Mutating a minibinder against small nuclear ribonucleoprotein G

The target is small nuclear ribonucleoprotein G: MSKAHPPELKKFMDKKLSLKLNGGRHVQGILRGFDPFMNLVIDECVEMANSGQQNNIGMVVIRGNSIIMLEALERV

The starting binder is: PGVTLRVYLSRNRDGVPVVTAELDWEGDGLVMPFEDRSVREGIREMIRMLRSILSSREGPLQPDVRRVLEKALELLEEEMQ

Folding the sequences together gives this model.
Amino acid sequence: MSKAHPPELKKFMDKKLSLKLNGGRHVQGILRGFDPFMNLVIDECVEMANSGQQNNIGMVVIRGNSIIMLEALERV
Amino acid sequence: PGVTLRVYLSRNRDGVPVVTAELDWEGDGLVMPFEDRSVREGIREMIRMLRSILSSREGPLQPDVRRVLEKALELLEEEMQ
């Protein structure tokens, strides 16, 4: 499992991320903000359904404790 | 400005009722999945998260993002009055 700490999150600002969340949810979007508890603001967020369908859900706030895995889709 | 707060009750993976609150700014949603058992607890948690994000110095927000989050916080705080 790979979780970024707050200093590492700064490097991901404005980068497209892939997030694996609790309950088997998977979203992608652009990191626009965070706090010390890894609560994230994700812009242009797309949720990847298990069927392969992609749902645009806009700007979201993700609870830090819901994040199982965080991965940058762009070089940092 | 077209900001709509939507709060609805769903169930988590264990069947426990949870609150989900969404803000829809001009058609773009702000989604916060919660595992709280009550609407008020979910709104309080969202307020706490927004305040934490807005006060963070390590992840400075772009002005337009900040304005969306500040409006969301204002609306949620009004709901709790």
């Amino acid at each position: 499992m790979s979780k970024a700490h707050p200093p590492e999150l700064k490097k991901f600002m404005d980068k497209k991320l892939s997030l694996k969340l609790n309950g088997g949810r998977h979203v992608q979007g652009i990191l626009r903000g965070f706090d010390p508890f890894m609560n994230l603001v994700i812009d242009e967020c797309v949720e990847m359904a298990n069927s392969g369908q992609q749902n645009n859900i806009g700007m979201v706030v993700i609870r830090g404790n819901s994040i199982i895995m965080l991965e940058a889709l762009e070089r940092v | 400005p077209g900001v709509t707060l939507r709060v609805y009750l769903s169930r988590n993976r264990d069947g426990v009722p949870v609150v989900t609150a969404e803000l829809d700014w001009e058609g773009d949603g702000l989604v916060m999945p919660f595992e709280d058992r009550s609407v008020r607890e979910g709104i309080r948690e969202m307020i706490r998260m927004l305040r934490s994000i807005l006060s963070s110095r390590e992840g400075p927000l772009q002005p337009d993002v900040r304005r969306v989050l500040e409006k969301a916080l204002e609306l949620l705080e009004e709901e709790m009055q």

All structures and binding effects here are computed predictions, not experimental measurements.

Versus the starting design, which is the first parent, the G59R/L61F variant is probably a far weaker binder. In the parent, these loop residues only graze the target, G59 near its G33 and F34, and L61 near its R32 and G33. The variant cannot be placed reliably, so a lack of room for the larger side chains is only a guess.

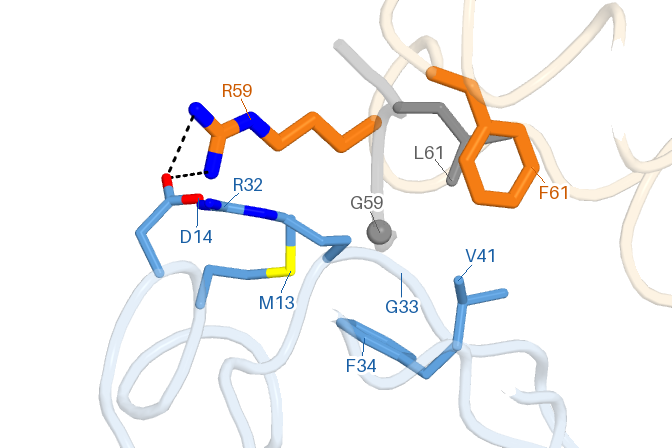
G59R and L61F, with old side chains gray, new ones orange, and target residues including R32, G33 and F34 blue. Dashes in these pictures mark polar contacts in a single prediction; some don't hold up in repeat predictions, and the text doesn't count them.

The model suggests that M49Y with Q62W leaves affinity much lower than before. Binder M49, in helix 1, rests against target N39 and R63, while loop residue Q62 hydrogen bonds to target D14. With both replaced by aromatics, no dependable complex emerges, and neither mutation can be blamed alone.

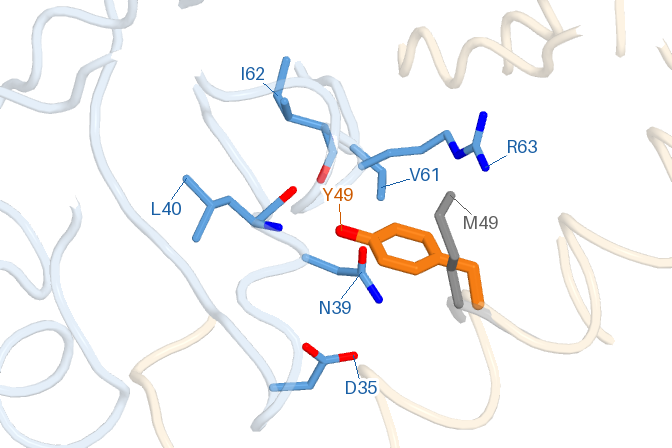
M49Y near target N39, V61 and R63, with the variant superimposed on the parent's pose.

For the L30E/M49L variant, predicted binding is weaker than the parent's. L30, in binder strand 3, lies against target V60 and V61, whereas glutamate finds no lasting partner, plausibly because its charge suits these valines poorly. L49 keeps methionine's contacts with target N39 and R63. The binder shifts, bringing its M46 against target V61.

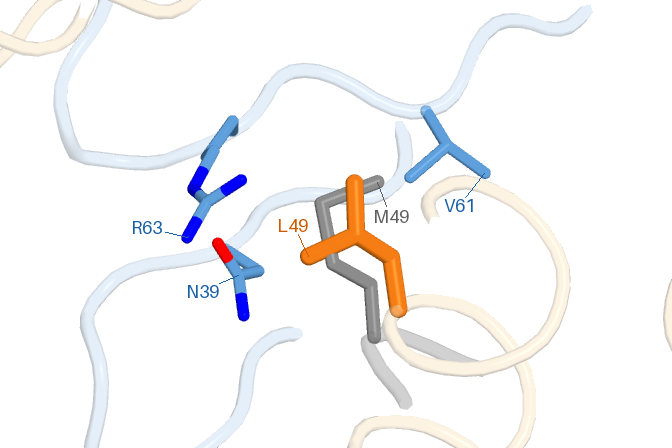
M49L beside target N39, V61 and R63.

With E35D and E45R, computed binding worsens sharply. Binder E35, in strand 3, only brushes target R63, but E45, in helix 1, forms a salt bridge with it. The variant has no trustworthy placement. Repulsion between two arginines is a reasonable explanation, though the mutations are not tested separately.

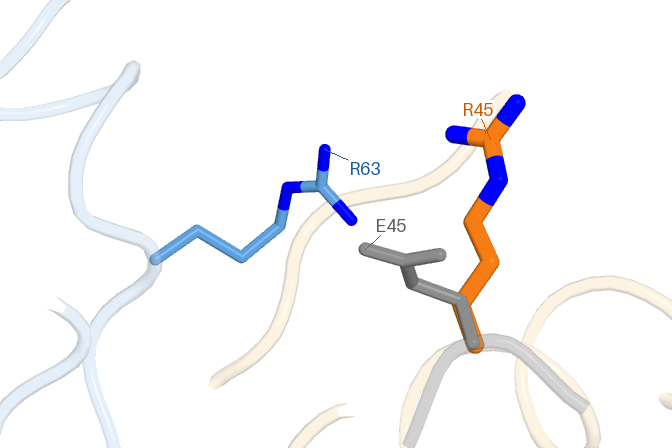
E45R beside target R63.

S52R likely disfavors complex formation strongly. The small serine in binder helix 1 sits against target D35 and hydrogen bonds to it. Arginine could in principle pair with aspartate, yet no convincing bound arrangement results, suggesting that fit matters more here than complementary charge.

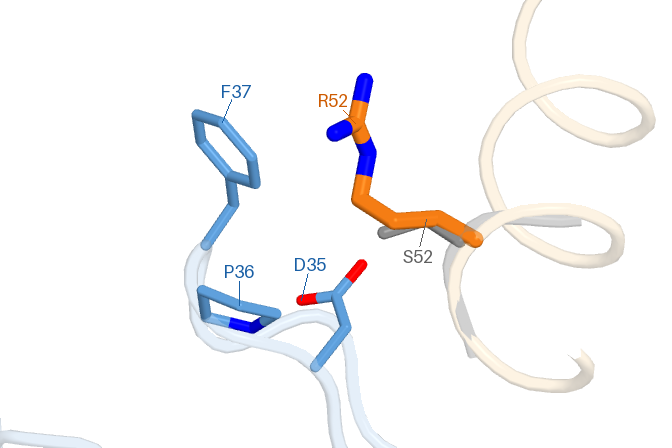
S52R beside target D35, P36 and F37.

According to the prediction, the V65W variant binds worse than the parent. At this helix 2 position, valine and tryptophan both lean on target R32 and M59. The binder's loop even adds contacts, G59 with the backbone of target F34, and L61 with target R32 and V41. The contacts do not explain the decline.

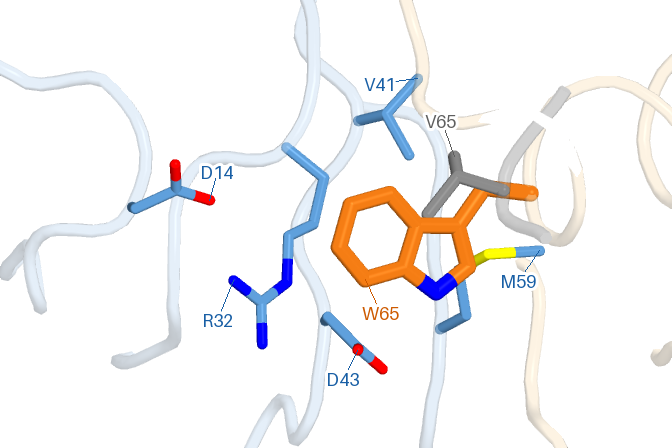
V65W among target R32, V41, D43 and M59.

Versus the parent, the M49F variant is probably much the weaker binder. Methionine's fit against target N39 and R63 gives way to an uncertain placement of the whole binder. Since leucine keeps those contacts and the tyrosine variant also fails to settle, this helix 1 site may accommodate aliphatic chains more readily than rigid rings.

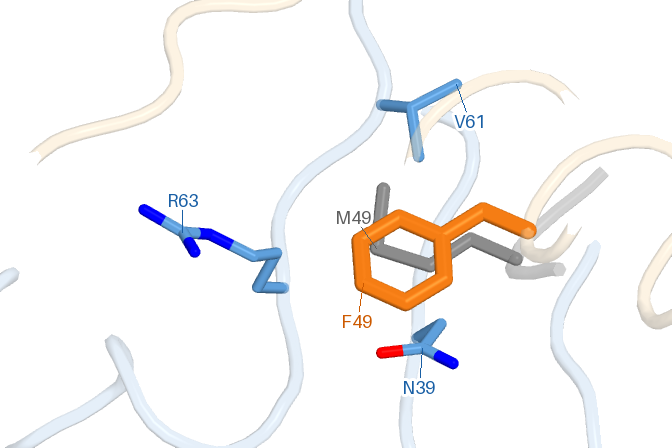
M49F beside target N39, V61 and R63.

The model suggests that G29H leaves affinity much higher than before. Glycine in binder strand 3 hardly reaches target I57, whereas histidine makes a backbone hydrogen bond with target M59. Binder V31 also pairs with the M59 backbone, and E35 gains a backbone hydrogen bond to target R63, although V68 leaves M59. Replacing flexible glycine may steady the strand for pairing with the target's strand. This variant becomes the parent.

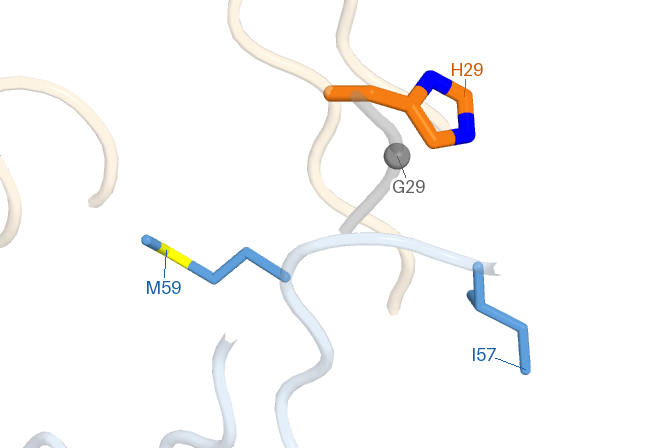
G29H beside target I57 and M59.

For the L30V/F34E variant, expected binding is far weaker than the parent's. In binder strand 3, L30 covers target M59 and V60, and F34 lies against target R63. Neither replacement holds a contact. The binder moves, losing V31's backbone bonds to target M59 and V61 and M32's packing on V61, which suggests that strand pairing needs support from neighboring side chains.

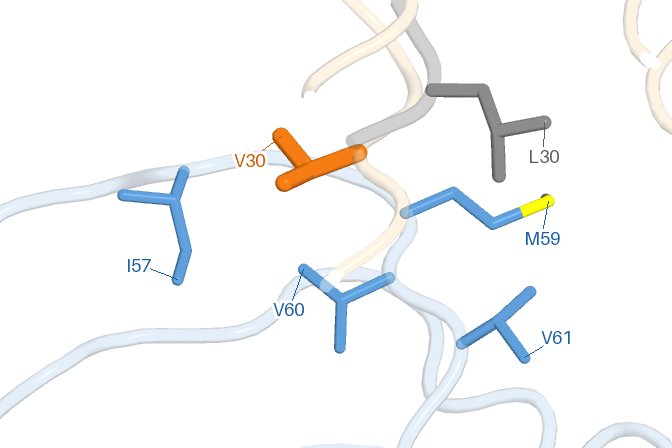
L30V near target I57, M59, V60 and V61.

With V16A and D36A, predicted binding holds. Neither binder position, in strand 2 and a loop respectively, engages the target consistently before or after, which may be why trimming them costs little. The salt bridge from binder E45 to target R63 disappears without evident penalty. The parent stays.

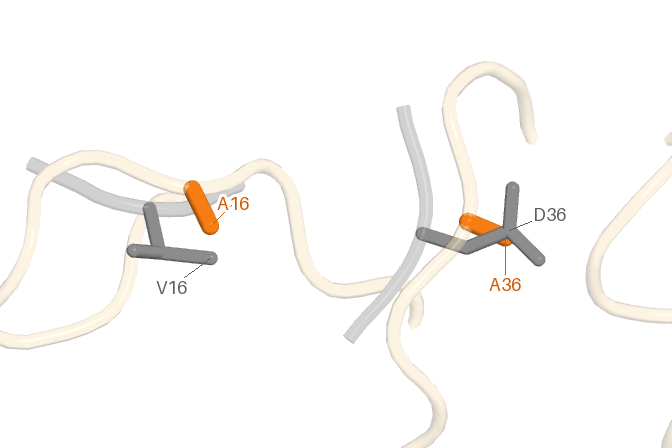
V16A and D36A, with no target residue close enough to show.

L30T with E45D likely disfavors complex formation by a wide margin. Threonine gives up leucine's packing on target M59 and V60, and the shorter aspartate only skims target R63 instead of forming a salt bridge. The binder shifts, and its V31 backbone pairing and F34 packing go too. Again, a smaller residue at position 30 accompanies a loosened strand.

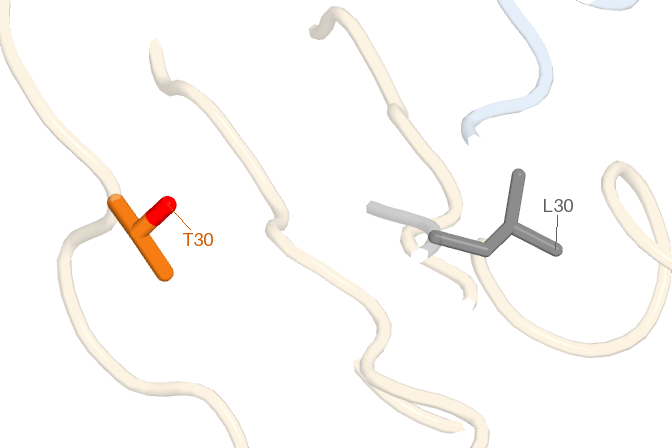
L30T, with the old binder superimposed on the new pose and no target residue near enough to show.

According to the prediction, the R13L/I53Q variant binds far worse than the parent. Binder loop position 13 remains marginal, near target G23 and N50. In helix 1, I53 nestles against target D35, N39 and V41; glutamine keeps some of that packing and hydrogen bonds to the backbone of target F34 and N39. Other contacts form, while binder Q62 loses target D14. Burying a polar amide may cost more than its bonds repay, but the contacts do not settle this.

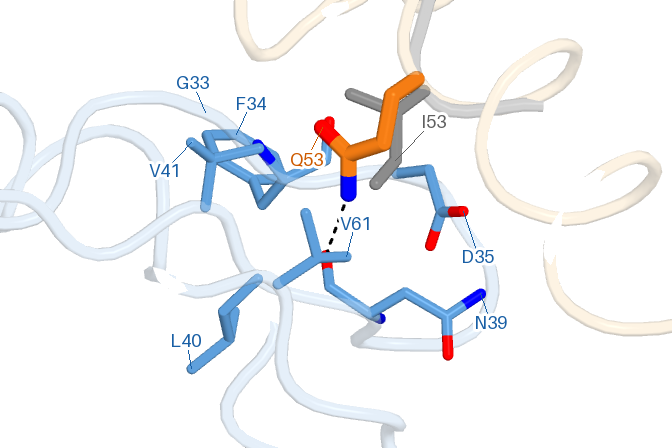
I53Q among target F34, D35, N39 and V41.

Versus the parent, the M32V/E35H variant is probably a much weaker binder. In binder strand 3, M32 touches target V61 and E35 makes a backbone hydrogen bond to target R63. Both contacts vanish as the binder repositions, along with its V31 pairing. Valine may lack the needed reach, though histidine could also contribute.

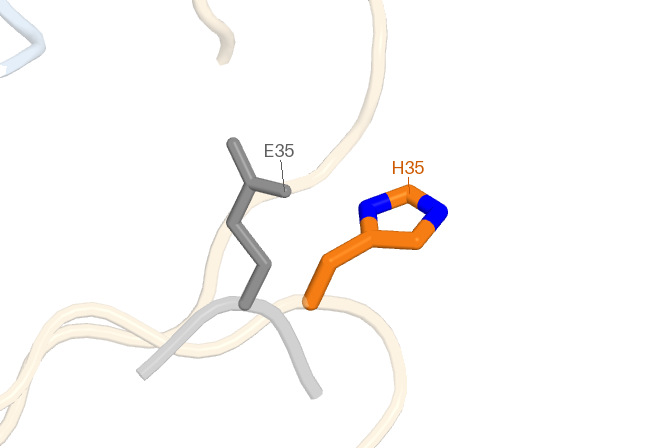
E35H, with the old binder overlaid on the new pose and no target residue within drawing distance.

The model suggests that D64R with V65Y leaves affinity higher than before. In binder helix 2, D64 has no stable partner, whereas arginine forms a salt bridge with target D43. Tyrosine keeps valine's packing on target R32 and M59 and hydrogen bonds to R32 and D43. Its hydroxyl may suit this charged patch in a way tryptophan does not, but the credit belongs to the pair. Both mutations are carried forward.

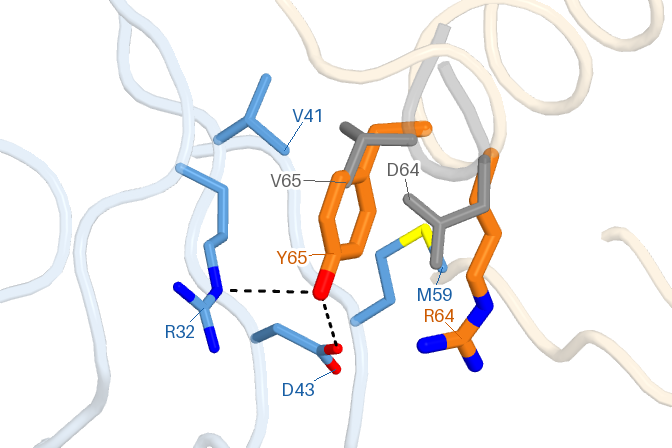
D64R and V65Y beside target R32, D43 and M59.

For the H29R variant, modelled binding is on par with the parent's. In this parent, H29 only brushes target I57 and M59, and arginine likewise just grazes M59. This fits the idea that the earlier gain comes from replacing glycine more than from histidine's own chemistry. H29 stays.

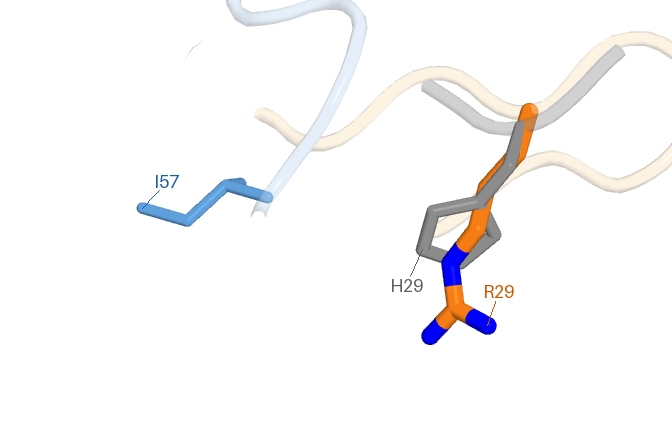
H29R near target I57.

With F34V and D36E, computed binding improves. Valine in binder strand 3 preserves the contact with target R63, and the longer glutamate in the following loop makes a salt bridge to R63 that aspartate lacks in the parent. Binder N12 and E35 also settle against target G23 and N22, respectively. Extra reach may help, although neither mutation is isolated. This variant becomes the parent.

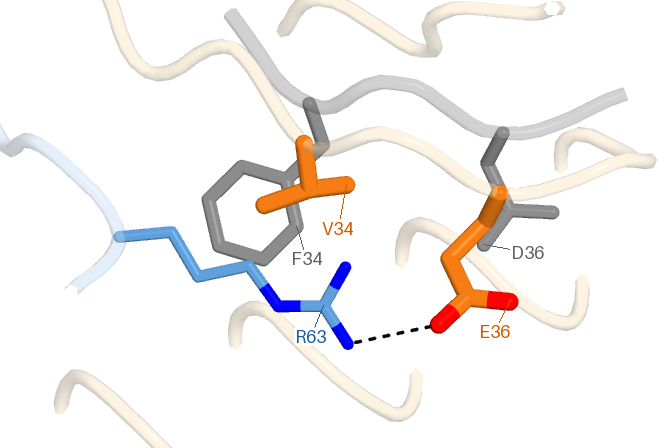
F34V and D36E beside target R63.

E45Q with E58M likely leaves complex formation about unchanged. Glutamine trades the salt bridge to target R63 for a hydrogen bond, perhaps tolerable with binder E36 nearby. Loop residue M58 keeps the contact with target F34 and adds target P6, P7 and P36, without a net predicted gain. The parent is retained.

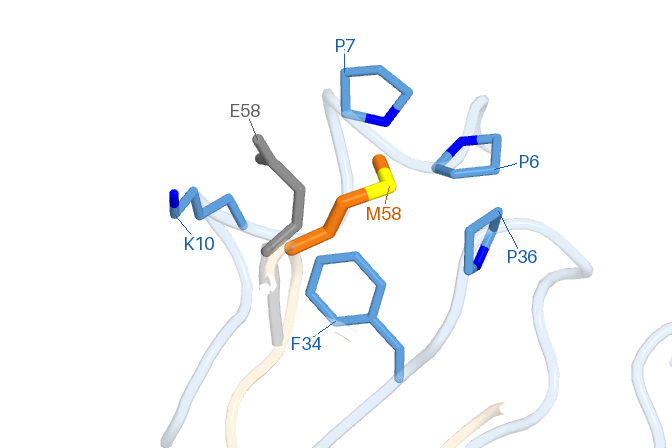
E58M among target P6, P7, F34 and P36.

According to the prediction, the D14Q/L61W variant binds about as well as the parent. In the binder's loops, Q14 meets target G23 more fully than aspartate does, while W61 loses leucine's contact with target V41. Binder E58 gains a salt bridge to target K10, and L69 leaves target V61. Gains and losses may cancel, and neither mutation is kept.

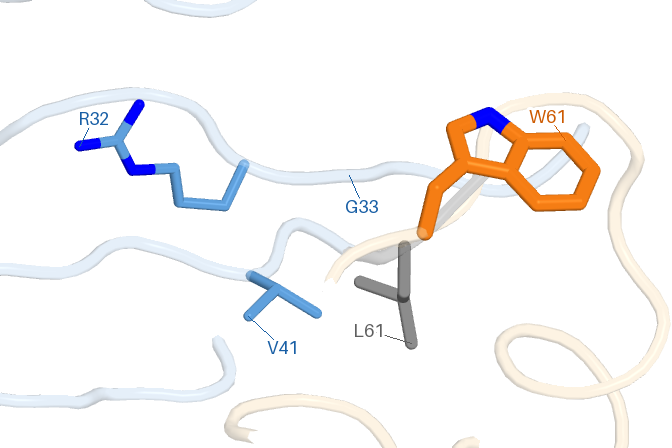
L61W near target R32, G33 and V41.

Versus the parent, the L30G/I53V variant is probably far weaker at binding. Valine retains isoleucine's contacts with target D35, N39 and V41, but glycine abandons target M59 and V60, and binder R64 loses its salt bridge to target D43. Removing leucine is the likelier cause, since it strips away packing and makes strand 3 more flexible, though valine may share the blame.

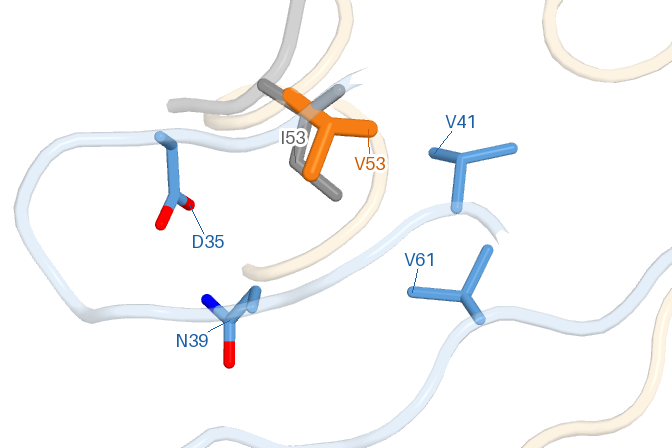
I53V beside target D35, N39 and V41.

The best design carries G29H, F34V, D36E, D64R and V65Y, and is predicted to bind far better than the start: PGVTLRVYLSRNRDGVPVVTAELDWEGDHLVMPVEERSVREGIREMIRMLRSILSSREGPLQPRYRRVLEKALELLEEEMQ

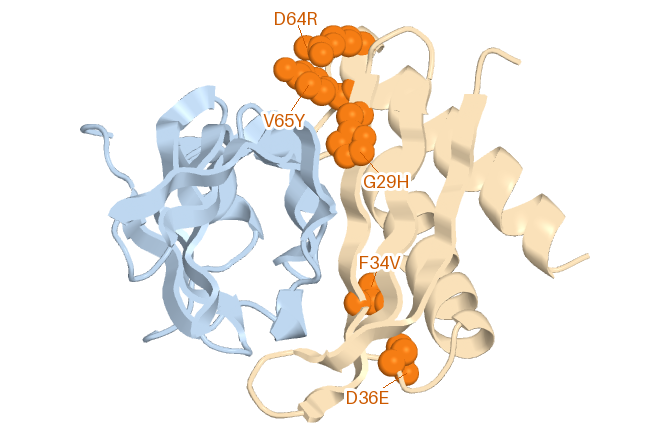
The final complex, with the target pale blue, the binder pale orange and side chains that differ from the start as orange spheres.

The predictions favor a binder whose strand 3 pairs through V31 with the backbone of target M59 and V61. That strand does best with histidine or arginine rather than glycine at 29, and with hydrophobic L30 and M32. Helix 1 favors flexible, nonpolar M49, small, hydrogen-bonding S52 and hydrophobic I53 against the surface around target D35 and N39.

Around this core, the predictions favor complementary polar groups: binder E36 and either glutamate or glutamine at 45 facing target R63, and binder R64 with Y65 at the patch formed by target D43 and R32. They argue against aromatics at binder position 49, arginine at 52 and tryptophan at 65. On the less direct evidence of paired mutations, they also discourage small or charged residues at 30, a positive charge at 45 and a polar side chain at 53.